The target was small ribosomal subunit protein bS6 from Lactobacillus.

Target sequence: MTTKYEVTYIIKPDIDDEAKKAVVDKYDKLIADNGATMVESKDWGKRRFAYEINKYREGTYHIMTFTAEDANAVDEFGRLSRIDNQVLRSMTVKLDK

Starting antibody Fv, numbered sequentially along each chain: VH: EVQLVESGGGLVQPGGSLRLSCAASGLTFDVLGERWVRQAPGKGLEWVSLITDSGYTEYADSVKGRFIISRHNSKNILYLQMNSLRAEDTAVYFCARDLIGPEGIVWGQGTAVTVSA VL: DIQLTQSPSFLSASVGDRVTITCRASQGIDKYLAWYQQKPGRAPKLLIYAASRLKSGVPSRFSGSGSGTVFTLTISSLQPEDFATYYCQQHYSSRGTFGQGTKLEIK

Predicted complex (target, then binder):
Amino acid sequence: MTTKYEVTYIIKPDIDDEAKKAVVDKYDKLIADNGATMVESKDWGKRRFAYEINKYREGTYHIMTFTAEDANAVDEFGRLSRIDNQVLRSMTVKLDK
Amino acid sequence: EVQLVESGGGLVQPGGSLRLSCAASGLTFDVLGERWVRQAPGKGLEWVSLITDSGYTEYADSVKGRFIISRHNSKNILYLQMNSLRAEDTAVYFCARDLIGPEGIVWGQGTAVTVSA
Amino acid sequence: DIQLTQSPSFLSASVGDRVTITCRASQGIDKYLAWYQQKPGRAPKLLIYAASRLKSGVPSRFSGSGSGTVFTLTISSLQPEDFATYYCQQHYSSRGTFGQGTKLEIK
């Protein structure tokens, strides 16, 4: 059974464009290497927060949409993004389609 | 297959220094995090340090200011420089790497460090 | 730091038994808890992460559950190769602390 996922993560605003691209490429590769098929990986741009997150008032939003047969890619993303100091926050939504 | 081999352990006097190395074979450059974990004789596992692909480092409070984690990217070697060693640093030191890919986390076999007068 | 406390610290059981090991975190860690198995003289082996996600190649008799602050590892029918020390580890933060361990030995 193929499930569609949407993962949103927020990158620190104070890293340069080259470092930001490296972060995005890293997580795009992580999704693919863990048994998922990427549908879309897009930059939603820098946005302000209602509250500070770890002393930041803004961050760069990135959204990955992908399909997978199981939760392996989502769970690996969760495991690894938690130790990545460049990621402020993430959330995952399981889409019903 | 990815394999990690630690080296540089040995006997050292209190106050001395030692540098541990962790060499990888079969590894690509797709490593997100690299860690040192130690285990004192007859005791449990203790996280020691982390370095991430961005160069961010973290240390356990018990070693902060004395230990320095680093890596040589082109040679795929992880280091732990241990200074001002104490008897309580006596342990087997393991390296581990968080791979981006299906292997997940890979561990080495450990290298023994004994700090004794 | 996030402290993890395992119970029991020591467990004696027979082949074929069902055993359960508990890990309690000093704060909420969502599902970000891993279980490791370690045999003497060997490196730790990852069994489970994200509380319940079985690592590829790990036998299905191992299972994990829990969220928040209380987590369990269950072995449904012990095999001779399962006698080892088990550690929980939080992967909620980069500091990756471990529980104190549970030694499981043959009765």

All structures and binding effects described here were computed, not measured.

## Trial 1: heavy-chain D98N

Heavy-chain D98N, in CDR-H3, was predicted to weaken binding greatly. The aspartate had formed a salt bridge with target R79 and rested against L80 and I83. The variant could not be placed reliably on the target. Asparagine is similar in size but neutral, suggesting that the charge mattered.

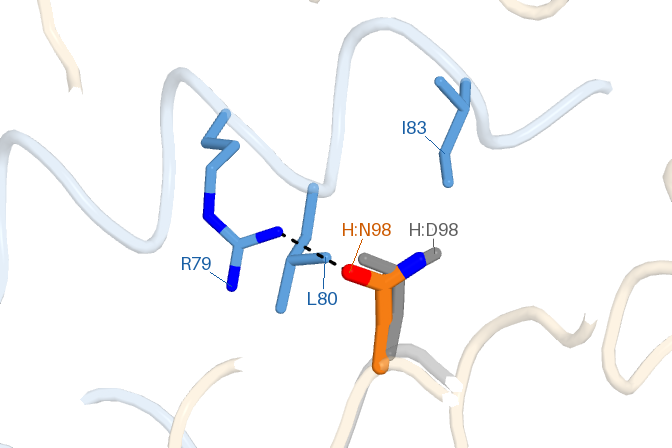
Heavy-chain D98N beside target R79, L80 and I83, with the old side chain gray, the new one orange and target residues blue. In every panel, a dashed line is a polar contact in that particular model; the text counts only contacts that most of the models share.

## Trial 2: light-chain R53Y

Predicted affinity decreased sharply with light-chain R53Y, in CDR-L2. Arginine had lain along target A71, N72 and D75, hydrogen-bonding to N72 and pairing with the charge of D75. Tyrosine cannot supply that salt bridge, which may explain why no dependable binding arrangement emerged.

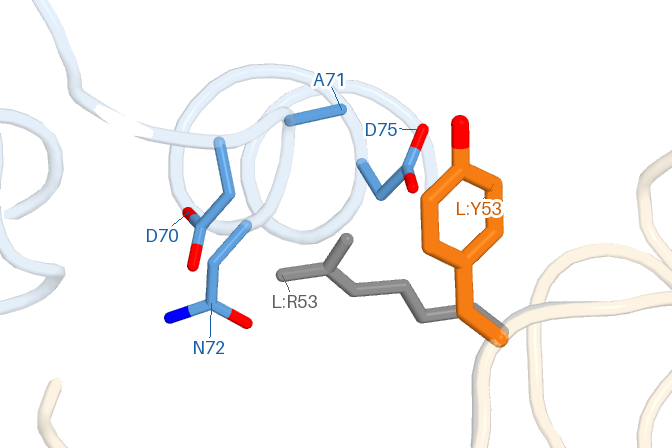
Light-chain R53Y, laid onto the earlier design's pose, with target D70, A71, N72 and D75.

## Trial 3: heavy-chain Y56G

The CDR-H2 mutation heavy-chain Y56G decreased predicted affinity. Tyrosine had leaned against target N85, whereas glycine hardly reached it, and heavy-chain L32 lost contact with target Y27. Removing the side chain probably left this edge of the interface less supported.

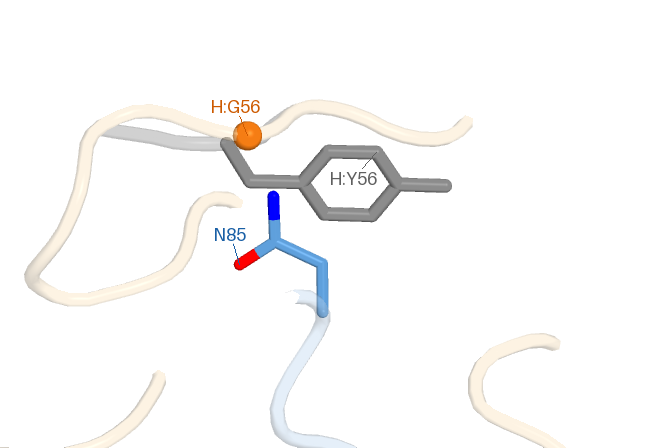
Heavy-chain Y56G next to target N85.

## Trial 4: light-chain Y49T

Light-chain Y49T, a framework mutation, was predicted to strengthen binding and entered the working design. Tyrosine had hydrogen-bonded to target N72 and E76 and pressed against D75 and R79; threonine only grazed E76. Heavy-chain D53 lost its packing against target K26, but heavy-chain I105 and light-chain Y32 now met target R79. The smaller side chain may have let these residues close around the arginine.

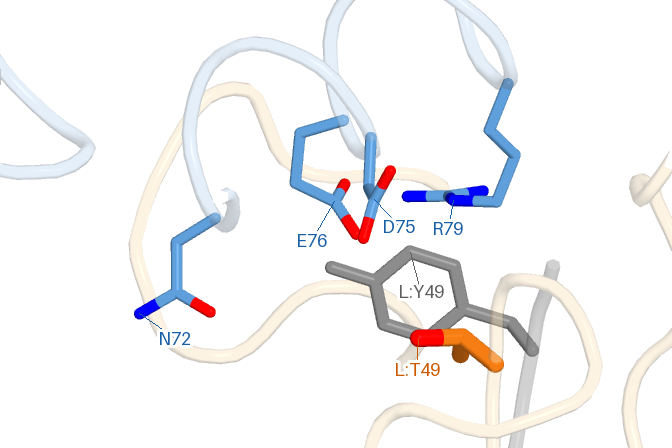
Light-chain Y49T with target N72, D75, E76 and R79.

## Trial 5: heavy-chain I100P

Predicted affinity decreased with heavy-chain I100P, in CDR-H3. Isoleucine had nestled against target K26 and L30, while proline only brushed L30 and N34. Heavy-chain F29 also lost target D33, and heavy-chain L32 lost target Y27 and I83. Proline's short ring probably covered this helical surface less well.

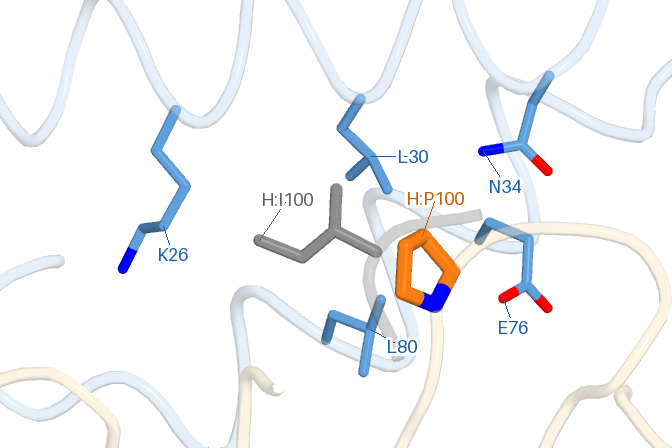
Heavy-chain I100P among target K26, L30, N34, E76 and L80.

## Trial 6: heavy-chain I100V

Heavy-chain I100V was also predicted to weaken binding. Valine kept target L30 and met D33 but no longer reached K26, and heavy-chain F29 and L32 lost the same contacts as with proline. Since even this conservative mutation fell short, isoleucine's extra reach seemed to matter.

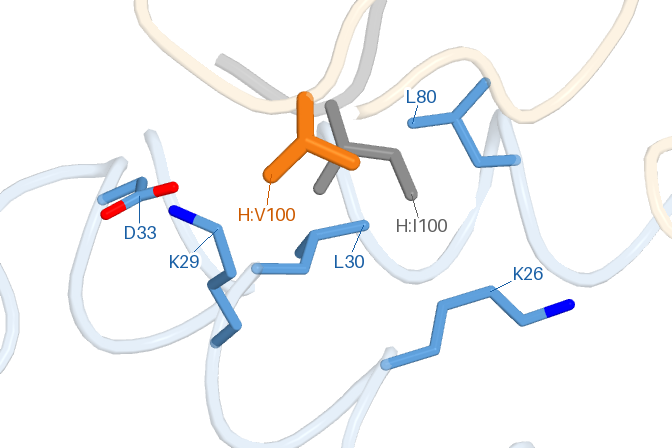
Heavy-chain I100V among target K26, K29, L30, D33 and L80.

## Trial 7: heavy-chain D30G

Heavy-chain D30G, in CDR-H1, left predicted affinity essentially unchanged. Aspartate had only skimmed target K29, and glycine made no lasting contact, so there was apparently little to lose. The working design kept D30.

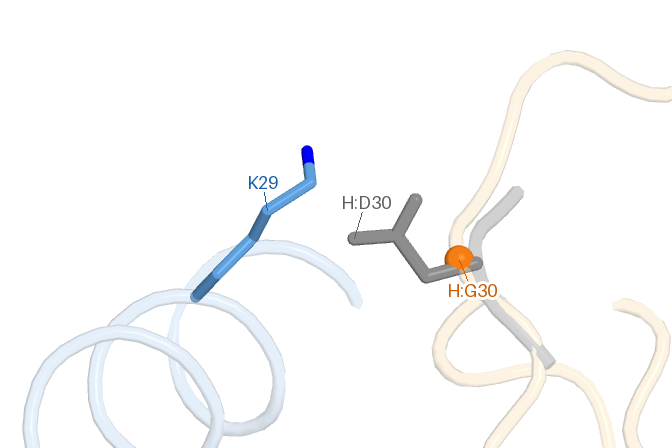
Heavy-chain D30G near target K29.

## Trial 8: heavy-chain D98Q

With heavy-chain D98Q, predicted affinity decreased steeply. No convincing complex was modelled. Glutamine can form hydrogen bonds but, like asparagine, lacks the charge that had paired aspartate with target R79.

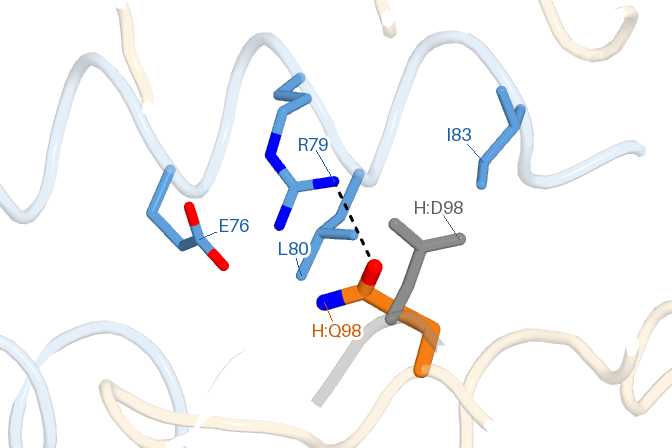
Heavy-chain D98Q with target E76, R79, L80 and I83.

## Trial 9: heavy-chain S54Y

Heavy-chain S54Y, in CDR-H2, was predicted to weaken binding substantially. Serine had hydrogen-bonded to target N85 and touched Q86. Tyrosine spread across D84, N85 and Q86, hydrogen-bonding to D84 and the N85 backbone, while heavy-chain L32 lost target Y27. These contacts did not explain so large a decrease, although the bulky ring may have disturbed the fit nearby.

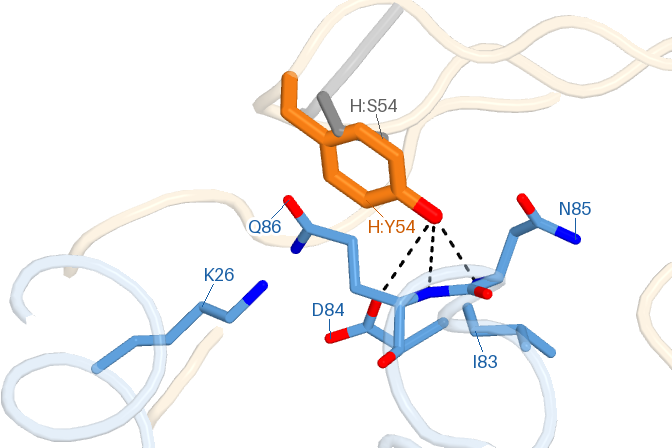
Heavy-chain S54Y with target K26, I83, D84, N85 and Q86.

## Trial 10: heavy-chain D30E

Predicted affinity held about level with heavy-chain D30E, which was not retained. The longer acid came within reach of target K26 as well as K29, but only marginally. As with glycine, this peripheral position appeared to contribute little.

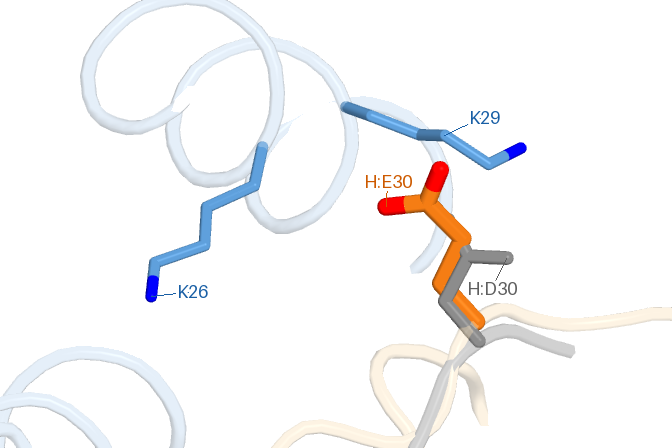
Heavy-chain D30E near target K26 and K29.

## Trial 11: heavy-chain D98A

A large decrease in predicted affinity followed heavy-chain D98A. Alanine removed the acid that had engaged target R79, and the variant's placement was again uncertain. Every neutral replacement tried here fared similarly, pointing to the salt bridge as an anchor.

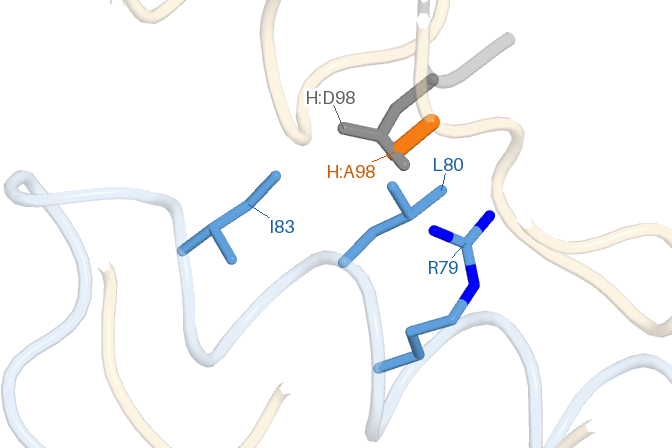
Heavy-chain D98A, laid onto the earlier design's pose, with target R79, L80 and I83.

## Trial 12: heavy-chain L32S

Predicted affinity increased with heavy-chain L32S, in CDR-H1, and the working design took it on. Leucine had contacted target K26, Y27, L80 and I83. Serine kept L80 and hydrogen-bonded to K26. Heavy-chain F29 lost target D33, but heavy-chain I100 gained contact with target K29 and a backbone hydrogen bond to N34. A small polar residue may have suited the lysine while letting CDR-H3 settle against the helix.

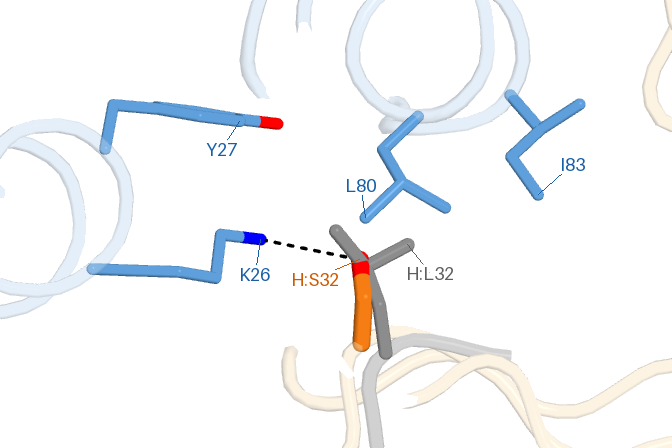
Heavy-chain L32S with target K26, Y27, L80 and I83.

## Trial 13: heavy-chain S32R

Heavy-chain S32R was predicted to weaken binding markedly. Arginine still touched target L80 and hydrogen-bonded to the K26 backbone, but brought its positive charge close to that lysine's. Heavy-chain I100 gained target D33 and lost its hydrogen bond to N34. Repulsion and added bulk were plausible causes.

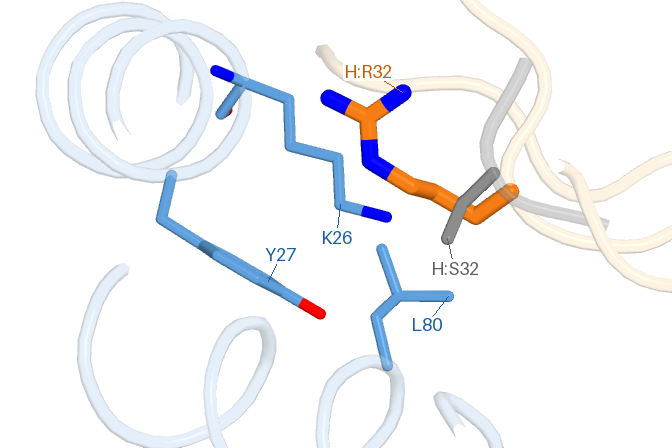
Heavy-chain S32R with target K26, Y27 and L80.

## Trial 14: light-chain Y92D

Light-chain Y92D, in CDR-L3, made little difference to predicted affinity. Tyrosine had lain against target R82, with a backbone hydrogen bond to it; aspartate formed a salt bridge instead. The two ways of holding the arginine seemed comparable, and Y92 stayed.

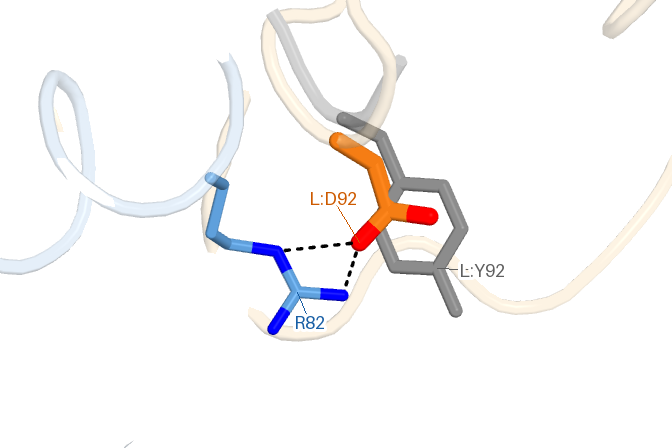
Light-chain Y92D beside target R82.

## Trial 15: heavy-chain Y56N

Predicted affinity remained similar with heavy-chain Y56N, so it was not carried forward. Asparagine preserved the contact with target N85 and added a hydrogen bond, while light-chain S94 picked up target I83. Taken with the glycine result, this suggested that reaching N85 mattered more than having an aromatic ring.

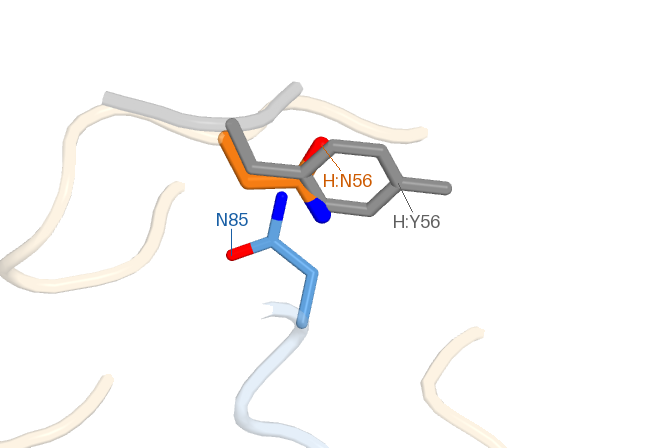
Heavy-chain Y56N next to target N85.

## Trial 16: light-chain R53H

Light-chain R53H decreased predicted affinity, though less than tyrosine had in trial 2. Histidine kept the contact and hydrogen bond with target N72 but lost A71 and the salt bridge to D75. Being shorter and mostly uncharged, it probably supplied only part of what arginine offered.

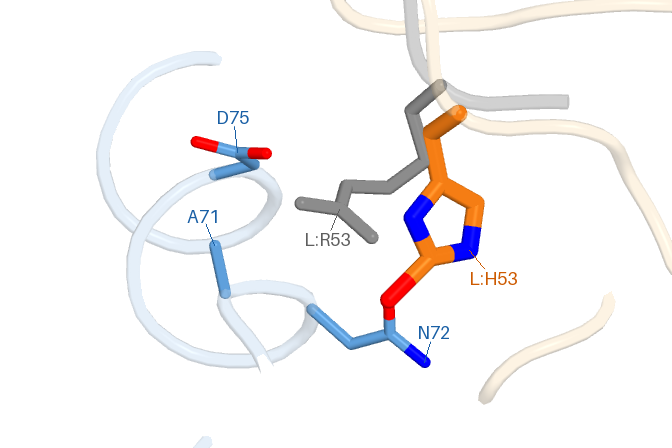
Light-chain R53H with target A71, N72 and D75.

## The final design

The best design overall combined light-chain Y49T and heavy-chain L32S. Its predicted affinity was greatly increased over the start, and its interface was modelled with moderate confidence.

Final sequence: VH: EVQLVESGGGLVQPGGSLRLSCAASGLTFDVSGERWVRQAPGKGLEWVSLITDSGYTEYADSVKGRFIISRHNSKNILYLQMNSLRAEDTAVYFCARDLIGPEGIVWGQGTAVTVSA VL: DIQLTQSPSFLSASVGDRVTITCRASQGIDKYLAWYQQKPGRAPKLLITAASRLKSGVPSRFSGSGSGTVFTLTISSLQPEDFATYYCQQHYSSRGTFGQGTKLEIK

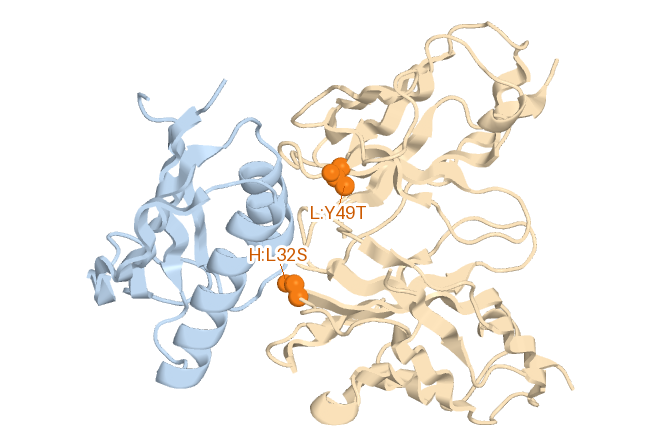
The whole final complex, with the target pale blue, the binder pale orange and side chains that differ from the start as orange spheres.

## What the target wants

The predictions favored complementary charges on the target helix carrying D75 and R79: aspartate at heavy-chain 98 for R79, and arginine at light-chain 53 for D75 and nearby N72. On the other contacted helix, they favored isoleucine at heavy-chain 100 against target K26, K29 and L30.

Smaller polar side chains were preferred at light-chain 49 (threonine) and heavy-chain 32 (serine), apparently because neighboring residues then fitted better. At the target loop around N85, the predictions favored serine at heavy-chain 54 and a side chain able to reach N85 at heavy-chain 56, either tyrosine or asparagine. Heavy-chain 30 tolerated both mutations tried, and light-chain 92 accepted tyrosine or aspartate opposite target R82.

The predictions argued against neutralizing heavy-chain 98 or light-chain 53, shortening heavy-chain 100, stripping heavy-chain 56 to glycine, putting a bulky ring at heavy-chain 54, or placing a large positive residue at heavy-chain 32 beside target K26.